# Designing a nanobody against a Bacillota multidrug transporter

An arginine sits in a loop of this target, just past two consecutive aspartates. Beside that charged stretch lie helices bearing aliphatic and aromatic side chains. The target is a multidrug transporter from Bacillota, possibly just one domain of it, and the binder is a 115-residue nanobody.

Target sequence: MAEYEFKEKDWKLFRAKIGGWQEAYMEKLLEEYKEILSEDIPASKRFWKLEKKIREDQKNPGVLIDDMRRSTMLVNLYSLIGWQVISLEDLSDFSEDLQKKVAWFTGR

Starting nanobody: QVQLQESGGGLVQAGGSLRLSCAVSGITVDSKNMYWYRQAPGKQRELVAIIVRGGMILYADSAKGRFTISRDNTKNTVYLQMDNLKPEDTAVYYCNAYVRGTDYWGQGTQVTVSS

The two are predicted to dock like this:
């Protein structure tokens, strides 16, 4: 179909990779949380700063994807790149059509 | 439960503008991805724009540079500002949310662009 350029192999690959991408990203977030806990401010302020940070991070697709369907794969990939969870190099095993589509979106 | 209602469609001349609204109840518009689709006569329903719960926005190629999706959390409403309208934009426009495995759709609003 003219508006669908994904292939089933890309979907299977996305499903296989997303867990690892999210784990790697959340390791980076955990380092940020350690920095918050180490700040020279009262304990209560560190506690509530961390709570706010975690709550906001749940909006990041590197932490949580609400809508994981074949029809949403491209928007999820674009979002993952836009939030810097992954880069275009992370898509090297995907079809060339998918890589071109995502690269085109990020060039805008 | 979850309900979506579009408004703001109508007849407009090419080059004109329309602003579509989607009033939402049952969820908050910043808690789920919100979608605009359209369906022209004899064609399949196609994606126009997405605002992801985290605020990232994506447009279909046909909408880039002319359409703007936005949301107003205080009114629990999603908007589609459509500028420089063309006859090929003529369609029924639908607001959509995917919530706990179910697609919810509005009734649609007709947009007709005359040459």

All structures and binding outcomes here are predictions from modelled interfaces, not measurements. Numbering runs sequentially along each chain and follows no antibody scheme. Each candidate carries swaps in the binder and is compared with the parent, the best design so far.

## N33T + D103E

Problem: Binder Asn33 in CDR1 only grazes target Asp67, while binder Asp103 in CDR3 forms a salt bridge with target Arg69. What do threonine and glutamate do in their places?

Solution: The pair is predicted to improve binding and becomes the parent. Thr33 hydrogen-bonds to target Asp66 through both backbone and side chain, and Glu103 keeps the salt bridge. The new bonds are a plausible cause, but this candidate cannot separate the swaps.

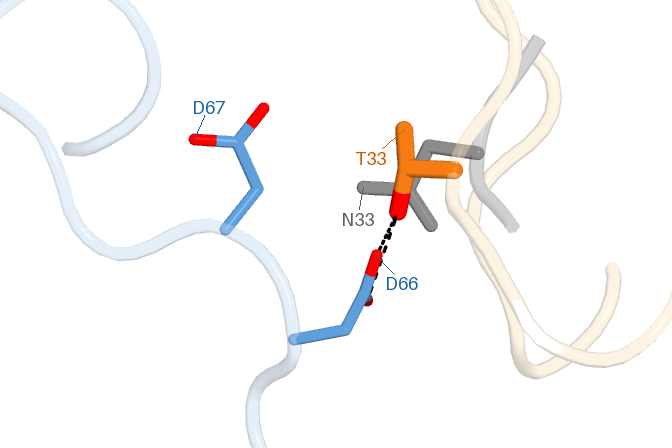
N33T beside target Asp66 and Asp67, with the old side chain in gray, the new in orange and target residues in blue. The close-ups each come from a single predicted structure, whose polar contacts are dashed; the description keeps to bonds found in a majority of the models.

## R53T

Problem: Binder Arg53 in CDR2 hydrogen-bonds to the backbone of target Gln58 and rests against target Leu64 and Asp66. Can threonine stand in?

Solution: The swap is predicted to be severely damaging, and no reliable complex emerges. Threonine probably lacks the length to lie along this surface and reach the backbone.

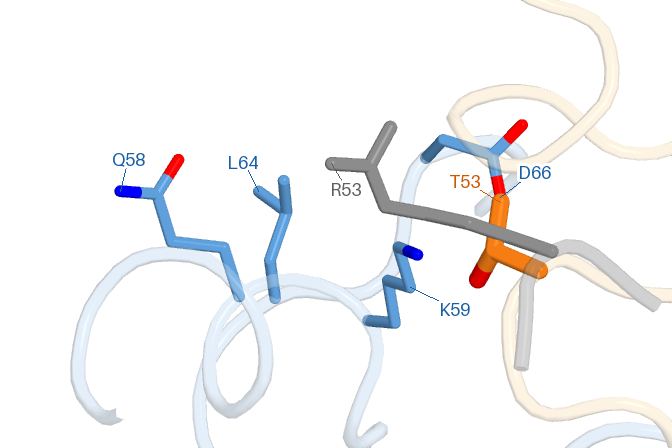
R53T with target Gln58, Lys59, Leu64 and Asp66.

## Y59L

Problem: Binder Tyr59 in CDR2 has no lasting contact with the target. What happens with leucine?

Solution: Predicted affinity is higher, and Leu59 is carried forward. It makes no lasting contact either. Elsewhere, binder Tyr35 gains a hydrogen bond to target Arg69, but other contacts loosen and like charges approach each other. The effect seems indirect, and the contacts do not explain it.

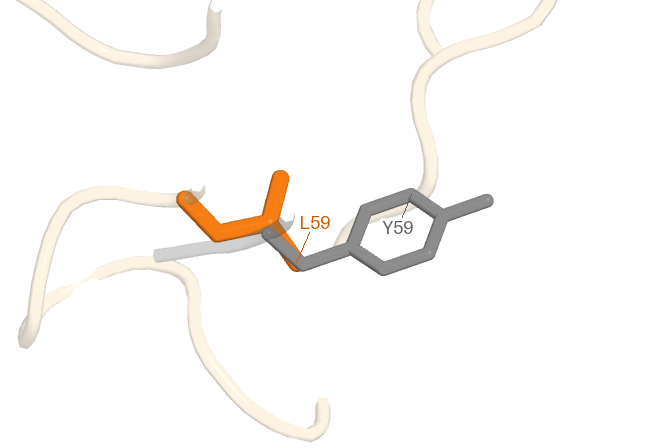
Y59L, with no target residue near enough to draw.

## I50L

Problem: Binder Ile50 in CDR2 leans on target Val75. How does its isomer leucine compare?

Solution: Leucine is predicted to impair binding. It still meets Val75, but binder Tyr35 leaves target Thr72 and binder Met56 leaves target Phe105. Moving the side chain's branch point may alter how the nanobody sits on the helix.

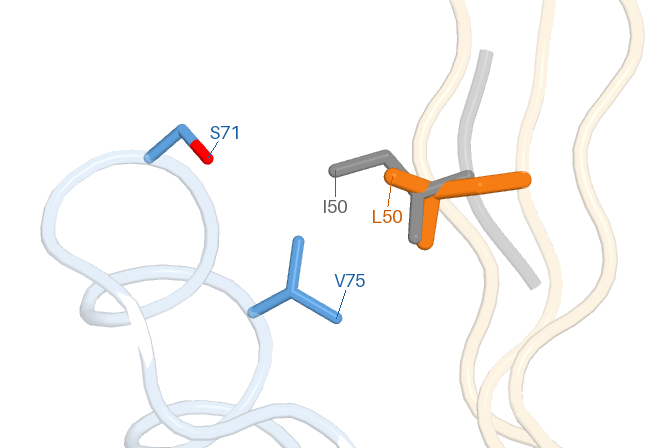
I50L near target Ser71 and Val75.

## R53Q + Y98S

Problem: Binder Arg53 touches target Gln58 and Leu64, and binder Tyr98 in CDR3 lies against target Asp67 and Arg69. What follows when both become smaller polar residues?

Solution: Predicted affinity is far lower, with no dependable binding arrangement. Losing arginine's reach, tyrosine's ring or both could be responsible.

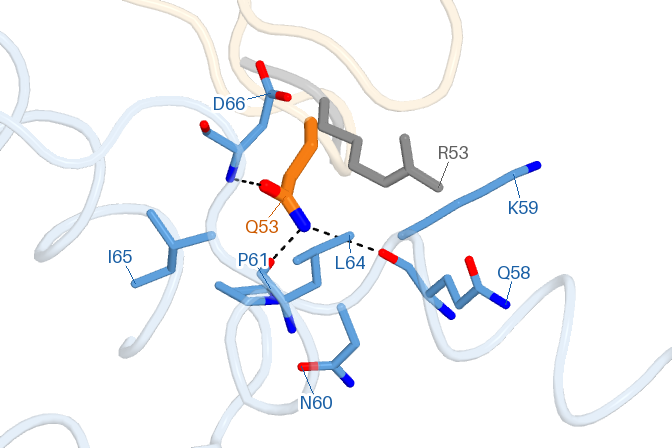
R53Q beside the target stretch from Gln58 to Asp66.

## Y98W

Problem: The ring of binder Tyr98 spans target Asp67 and Arg69. How does the larger ring of tryptophan fare?

Solution: It is predicted to be damaging. Trp98 touches Arg69 but not Asp67, and binder Glu103 loses its salt bridge to Arg69. The extra bulk probably disturbs the charged pair, so being aromatic is not enough.

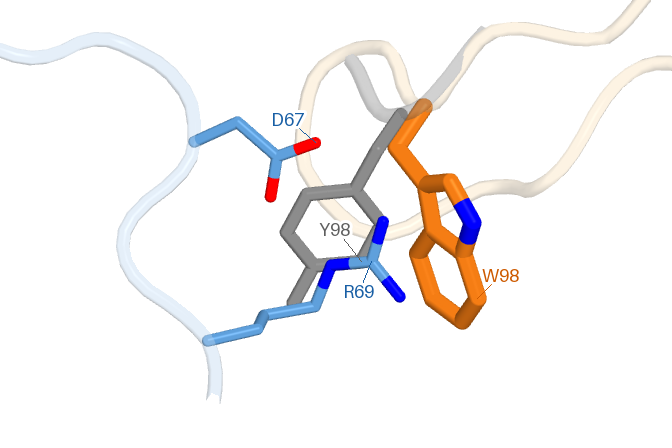
Y98W with target Asp67 and Arg69.

## E103D

Problem: Binder Glu103 pairs with target Arg69. What does returning to aspartate do?

Solution: The return is predicted to be advantageous and gives a new parent. The salt bridge persists, so contacts alone offer no explanation, though a shorter side chain may give up less freedom on binding. In hindsight, N33T probably supplied the first candidate's gain.

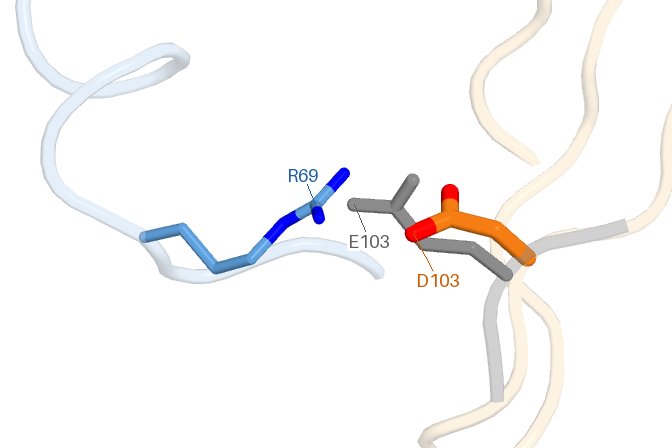
E103D opposite target Arg69.

## G54P

Problem: The backbone of binder Gly54 in CDR2 hydrogen-bonds to target Trp83. What is the effect of proline?

Solution: Proline is predicted to impair binding greatly, and the nanobody finds no convincing placement. Its ring restricts the backbone and removes the amide hydrogen, probably ruling out a turn that glycine allows.

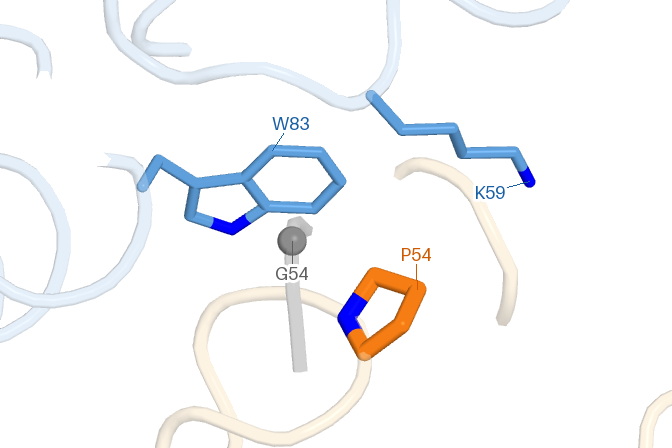
G54P laid onto the parent's pose, near target Lys59 and Trp83.

## V52T + D103E

Problem: Binder Val52 in CDR2 nestles against target Val75, and binder Asp103 pairs with target Arg69. What do a hydroxyl at 52 and a longer acid at 103 bring?

Solution: Predicted affinity is lower. Thr52 only brushes target Val75 and Ser79, while Glu103 keeps the bridge. A hydroxyl may suit this nonpolar contact poorly, but glutamate is already disfavored and could account for the drop.

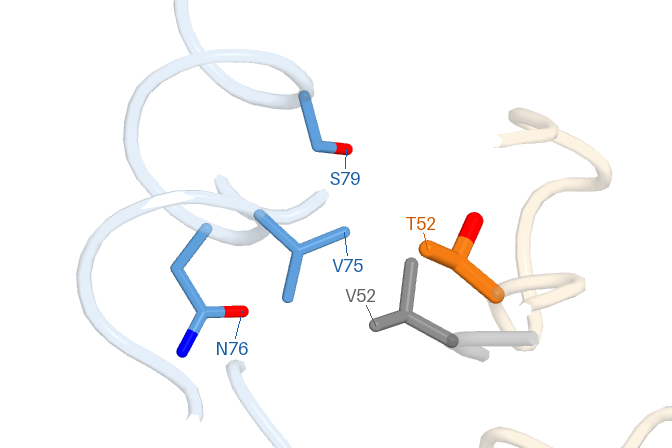
V52T with target Val75, Asn76 and Ser79.

## T33G

Problem: Binder Thr33 holds target Asp66 through backbone and side chain. What happens when glycine leaves only the backbone?

Solution: The change is predicted to be highly damaging. The backbone bond survives, but the hydroxyl's bond disappears, as do those from binder Tyr35 to target Arg69 and binder Gly54 to target Trp83. Threonine likely both grips the aspartate and steadies CDR1.

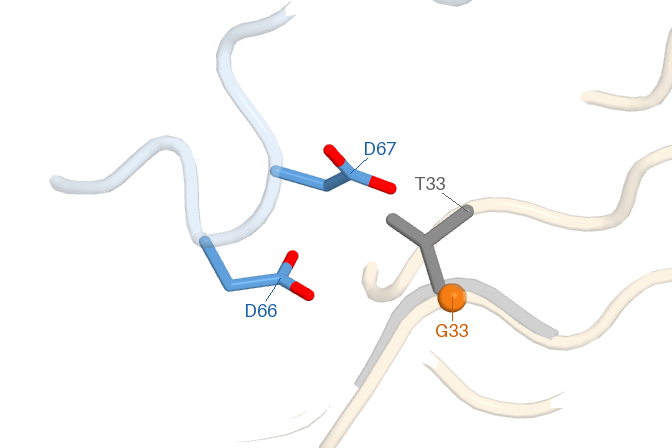
T33G beside target Asp66 and Asp67.

## G54Q

Problem: Binder Gly54 meets target Trp83 using only its backbone. What does a glutamine side chain do here?

Solution: It is predicted to impair binding. Gln54 hydrogen-bonds to the backbone of target Lys59 and Leu64 and touches target Pro61 and Trp83. However, binder Asp30, Lys32 and Ile50 lose their contacts with target Lys59, Asp66 and Val75, respectively. Making room for the side chain seems to cost more than it returns.

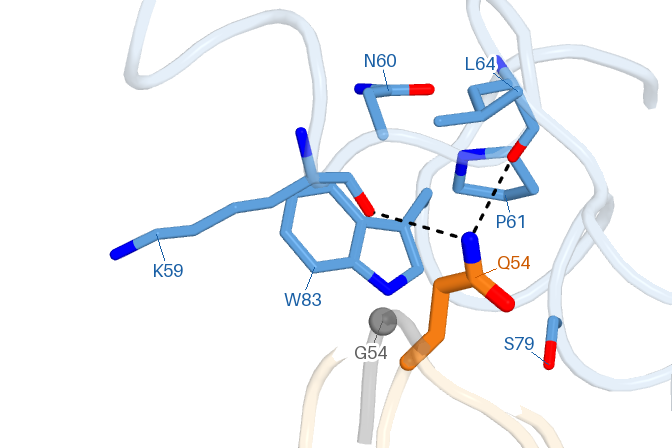
G54Q among target Lys59, Pro61, Leu64 and Trp83.

## I57R

Problem: Binder Ile57 in CDR2 skims target Val75 and Phe105. How does a charged arginine do?

Solution: Arginine is predicted to be tolerated, with essentially no change, and the parent stays. Arg57 makes the same faint contacts, suggesting that this side chain points mostly away from the interface.

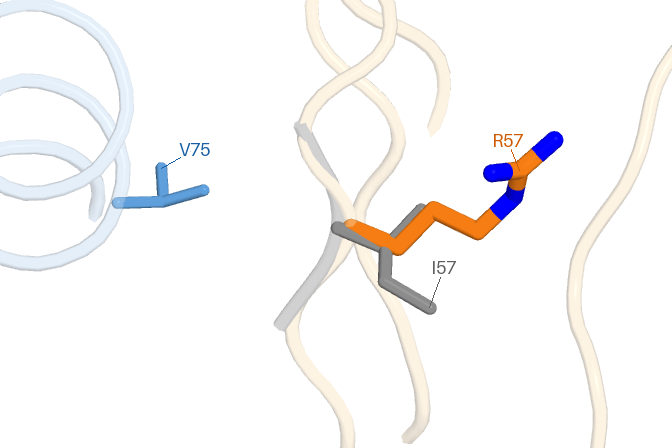
I57R near target Val75.

## L58I + Y98P

Problem: Binder Leu58 in CDR2 sits against target Val75 and Tyr78, and binder Tyr98 against target Asp67 and Arg69. Can isoleucine and proline take over?

Solution: Predicted affinity falls sharply, and no trustworthy complex forms. Proline removes the aromatic ring and may distort CDR3, while isoleucine may fit the helix differently. Their shares cannot be separated.

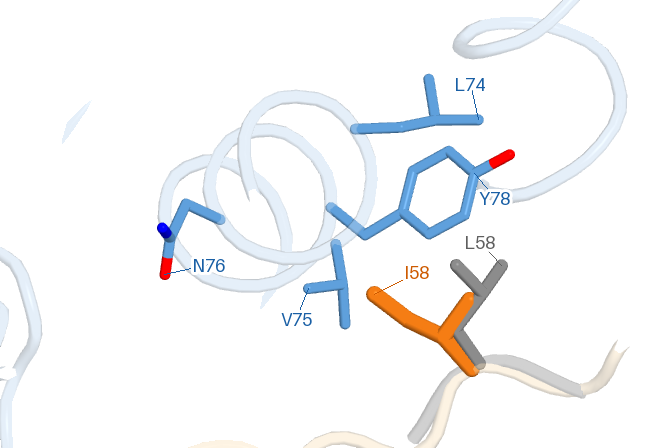
L58I laid onto the parent's pose, with target Leu74, Val75, Asn76 and Tyr78.

## G54S + L58Y

Problem: Binder Gly54 bonds to target Trp83, and binder Leu58 covers target Val75 and Tyr78. What comes of enlarging both?

Solution: Together the swaps are predicted to be damaging. Ser54 bonds to Trp83, and Tyr58 additionally reaches target Phe105. Yet binder Lys32, Tyr35 and Met56 lose contacts, and binder Lys64 nears the like-charged target Arg108. Either swap could be shifting the fit.

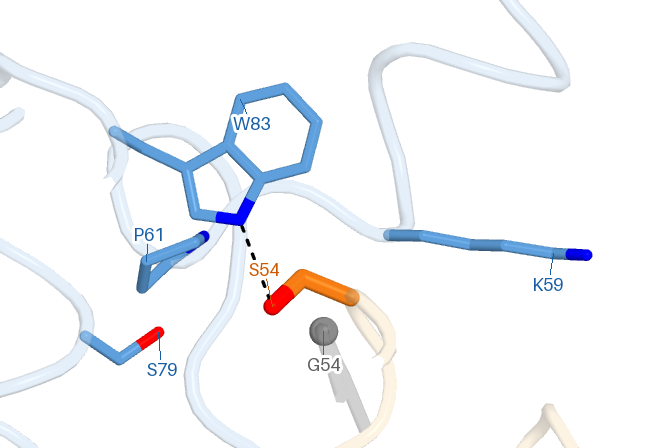
G54S with target Lys59, Pro61, Ser79 and Trp83.

## R53S + Y98I

Problem: Binder Arg53 reaches target Gln58 and Leu64, while binder Tyr98 flanks target Asp67 and Arg69. How do serine and isoleucine compare?

Solution: They are predicted to impair binding severely, leaving the nanobody without a credible docking position. The result fits a need for reach at 53 and a flat ring at 98, without isolating either.

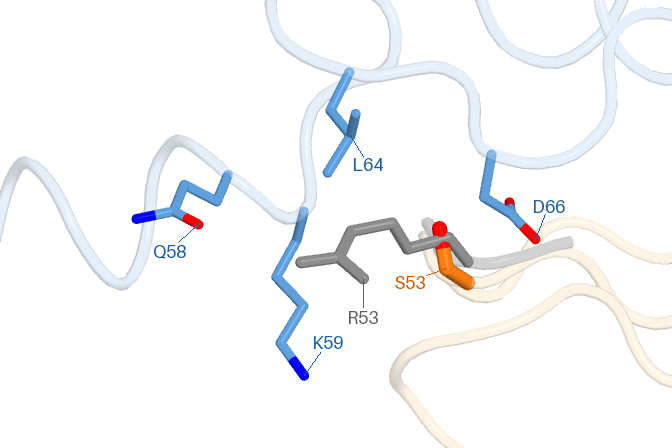
R53S laid onto the parent's pose, with target Gln58, Lys59, Leu64 and Asp66.

## T33K

Problem: Binder Thr33 hydrogen-bonds to the negatively charged target Asp66. What does a positively charged lysine do?

Solution: Predicted affinity is lower. Lys33 forms a salt bridge with Asp66, bonds to target Asn76 and the backbone of target Asp67, and touches target Val75. Meanwhile, binder Tyr35 and Gly54 lose hydrogen bonds. Burying a long, charged side chain probably costs more than these added contacts repay.

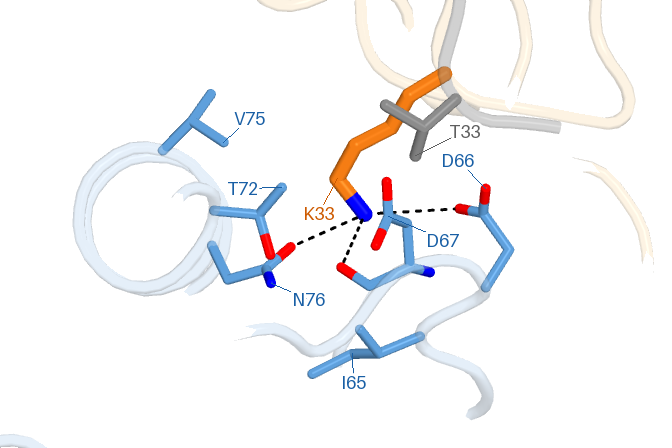
T33K among target Asp66, Asp67, Val75 and Asn76.

## Y98D

Problem: Binder Tyr98 lies between target Asp67 and Arg69, which carry opposite charges. How does aspartate fare there?

Solution: This swap is predicted to be severely damaging, and the modelled complex becomes unreliable. Although aspartate could attract Arg69, it gives up the ring's broad surface and is probably repelled by Asp67.

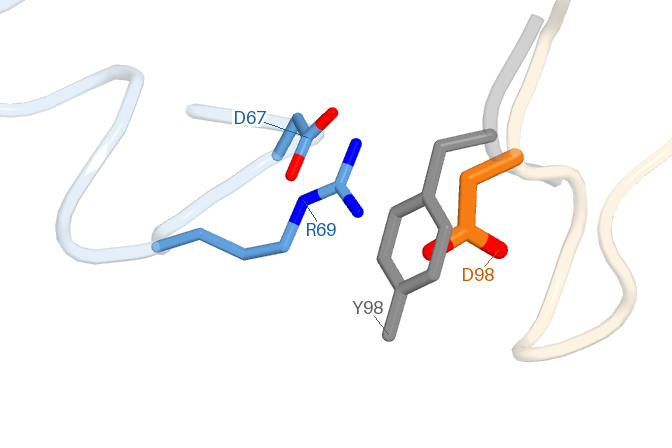
Y98D with target Asp67 and Arg69.

## V52Y

Problem: Binder Val52 makes a compact contact with target Val75. What changes with tyrosine?

Solution: Predicted affinity is much lower. Tyr52 bonds to the backbone of Val75 and touches target Ser79, but binder Tyr35, Gly54 and Met56 all lose contacts. The ring is probably too large for the space against this helix.

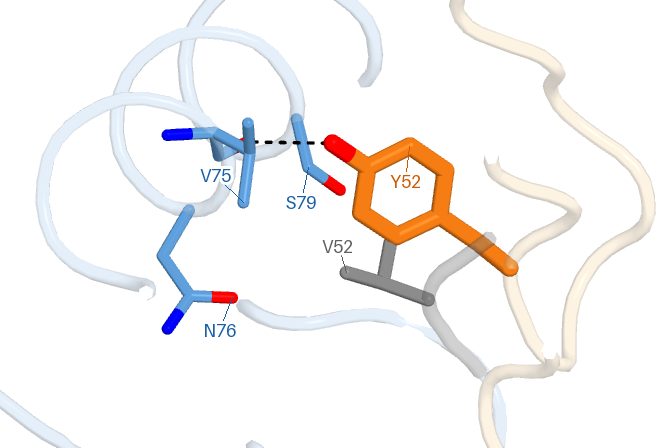
V52Y beside target Val75, Asn76 and Ser79.

## Y35N + M56V

Problem: Binder Tyr35 in CDR1 hydrogen-bonds to target Asp67 and Arg69 and touches target Thr72. Binder Met56 in CDR2 contacts target Tyr78, Ser79 and Phe105. What results from shrinking both?

Solution: The pair is predicted to be advantageous and is kept. Asn35 only grazes Asp67 and Arg69, Val56 retains Tyr78 and Ser79, and binder Asp30 and Gly54 lose their bonds. In exchange, binder Ile50 reaches target Thr72, binder Leu58 reaches target Leu74, and binder Asp61 forms a salt bridge with target Lys101. Smaller side chains may let the nanobody settle against the helices, though neither swap can be credited alone.

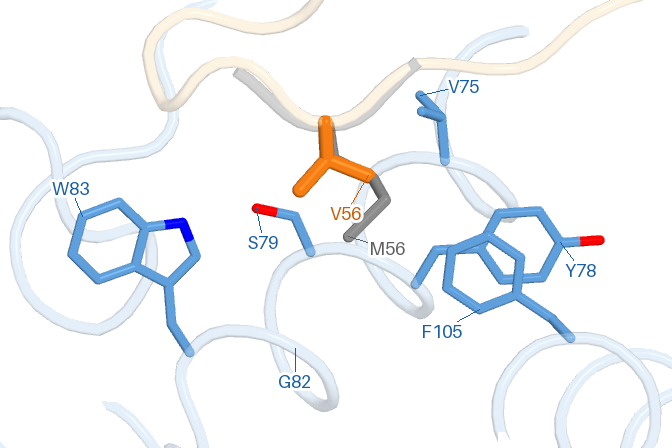
M56V with target Val75, Tyr78, Ser79, Trp83 and Phe105.

## The resulting design

The best design overall carries N33T + Y35N + M56V + Y59L, with position 103 back at aspartate. Its predicted affinity is far higher than that of the starting nanobody, and the modelled interface is moderately confident.

Final nanobody: QVQLQESGGGLVQAGGSLRLSCAVSGITVDSKTMNWYRQAPGKQRELVAIIVRGGVILLADSAKGRFTISRDNTKNTVYLQMDNLKPEDTAVYYCNAYVRGTDYWGQGTQVTVSS

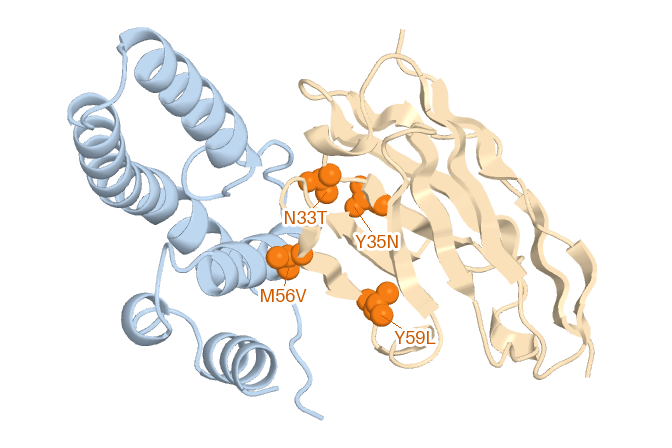
The final complex, with the target pale blue, the binder pale orange and side chains that differ from the start as orange spheres.

## What this target wants from a binder

At the target's charged loop, the predictions favor binder Thr33 for hydrogen bonding to Asp66, binder Tyr98 for covering Asp67 and Arg69, and binder Asp103, rather than glutamate, for pairing with Arg69. They also favor the long binder Arg53, which reaches target Leu64 and the backbone of target Gln58.

On the helix around target Val75 and Tyr78, they favor modest aliphatic side chains: binder Ile50, Val52, Leu58 and Val56, the last tested only together with Asn35. Glycine is preferred at binder position 54, probably for its size and flexibility, since its hydrogen bond is absent from the final model. Binder position 57 accepts arginine, and leucine at 59 appears to help indirectly.

The predictions argue against shortening binder Arg53, replacing Tyr98, putting glycine or lysine at 33, and adding bulk at 52 or 54. Several disfavored candidates make new contacts while losing others, so a swap is best judged by what it does to the whole modelled interface.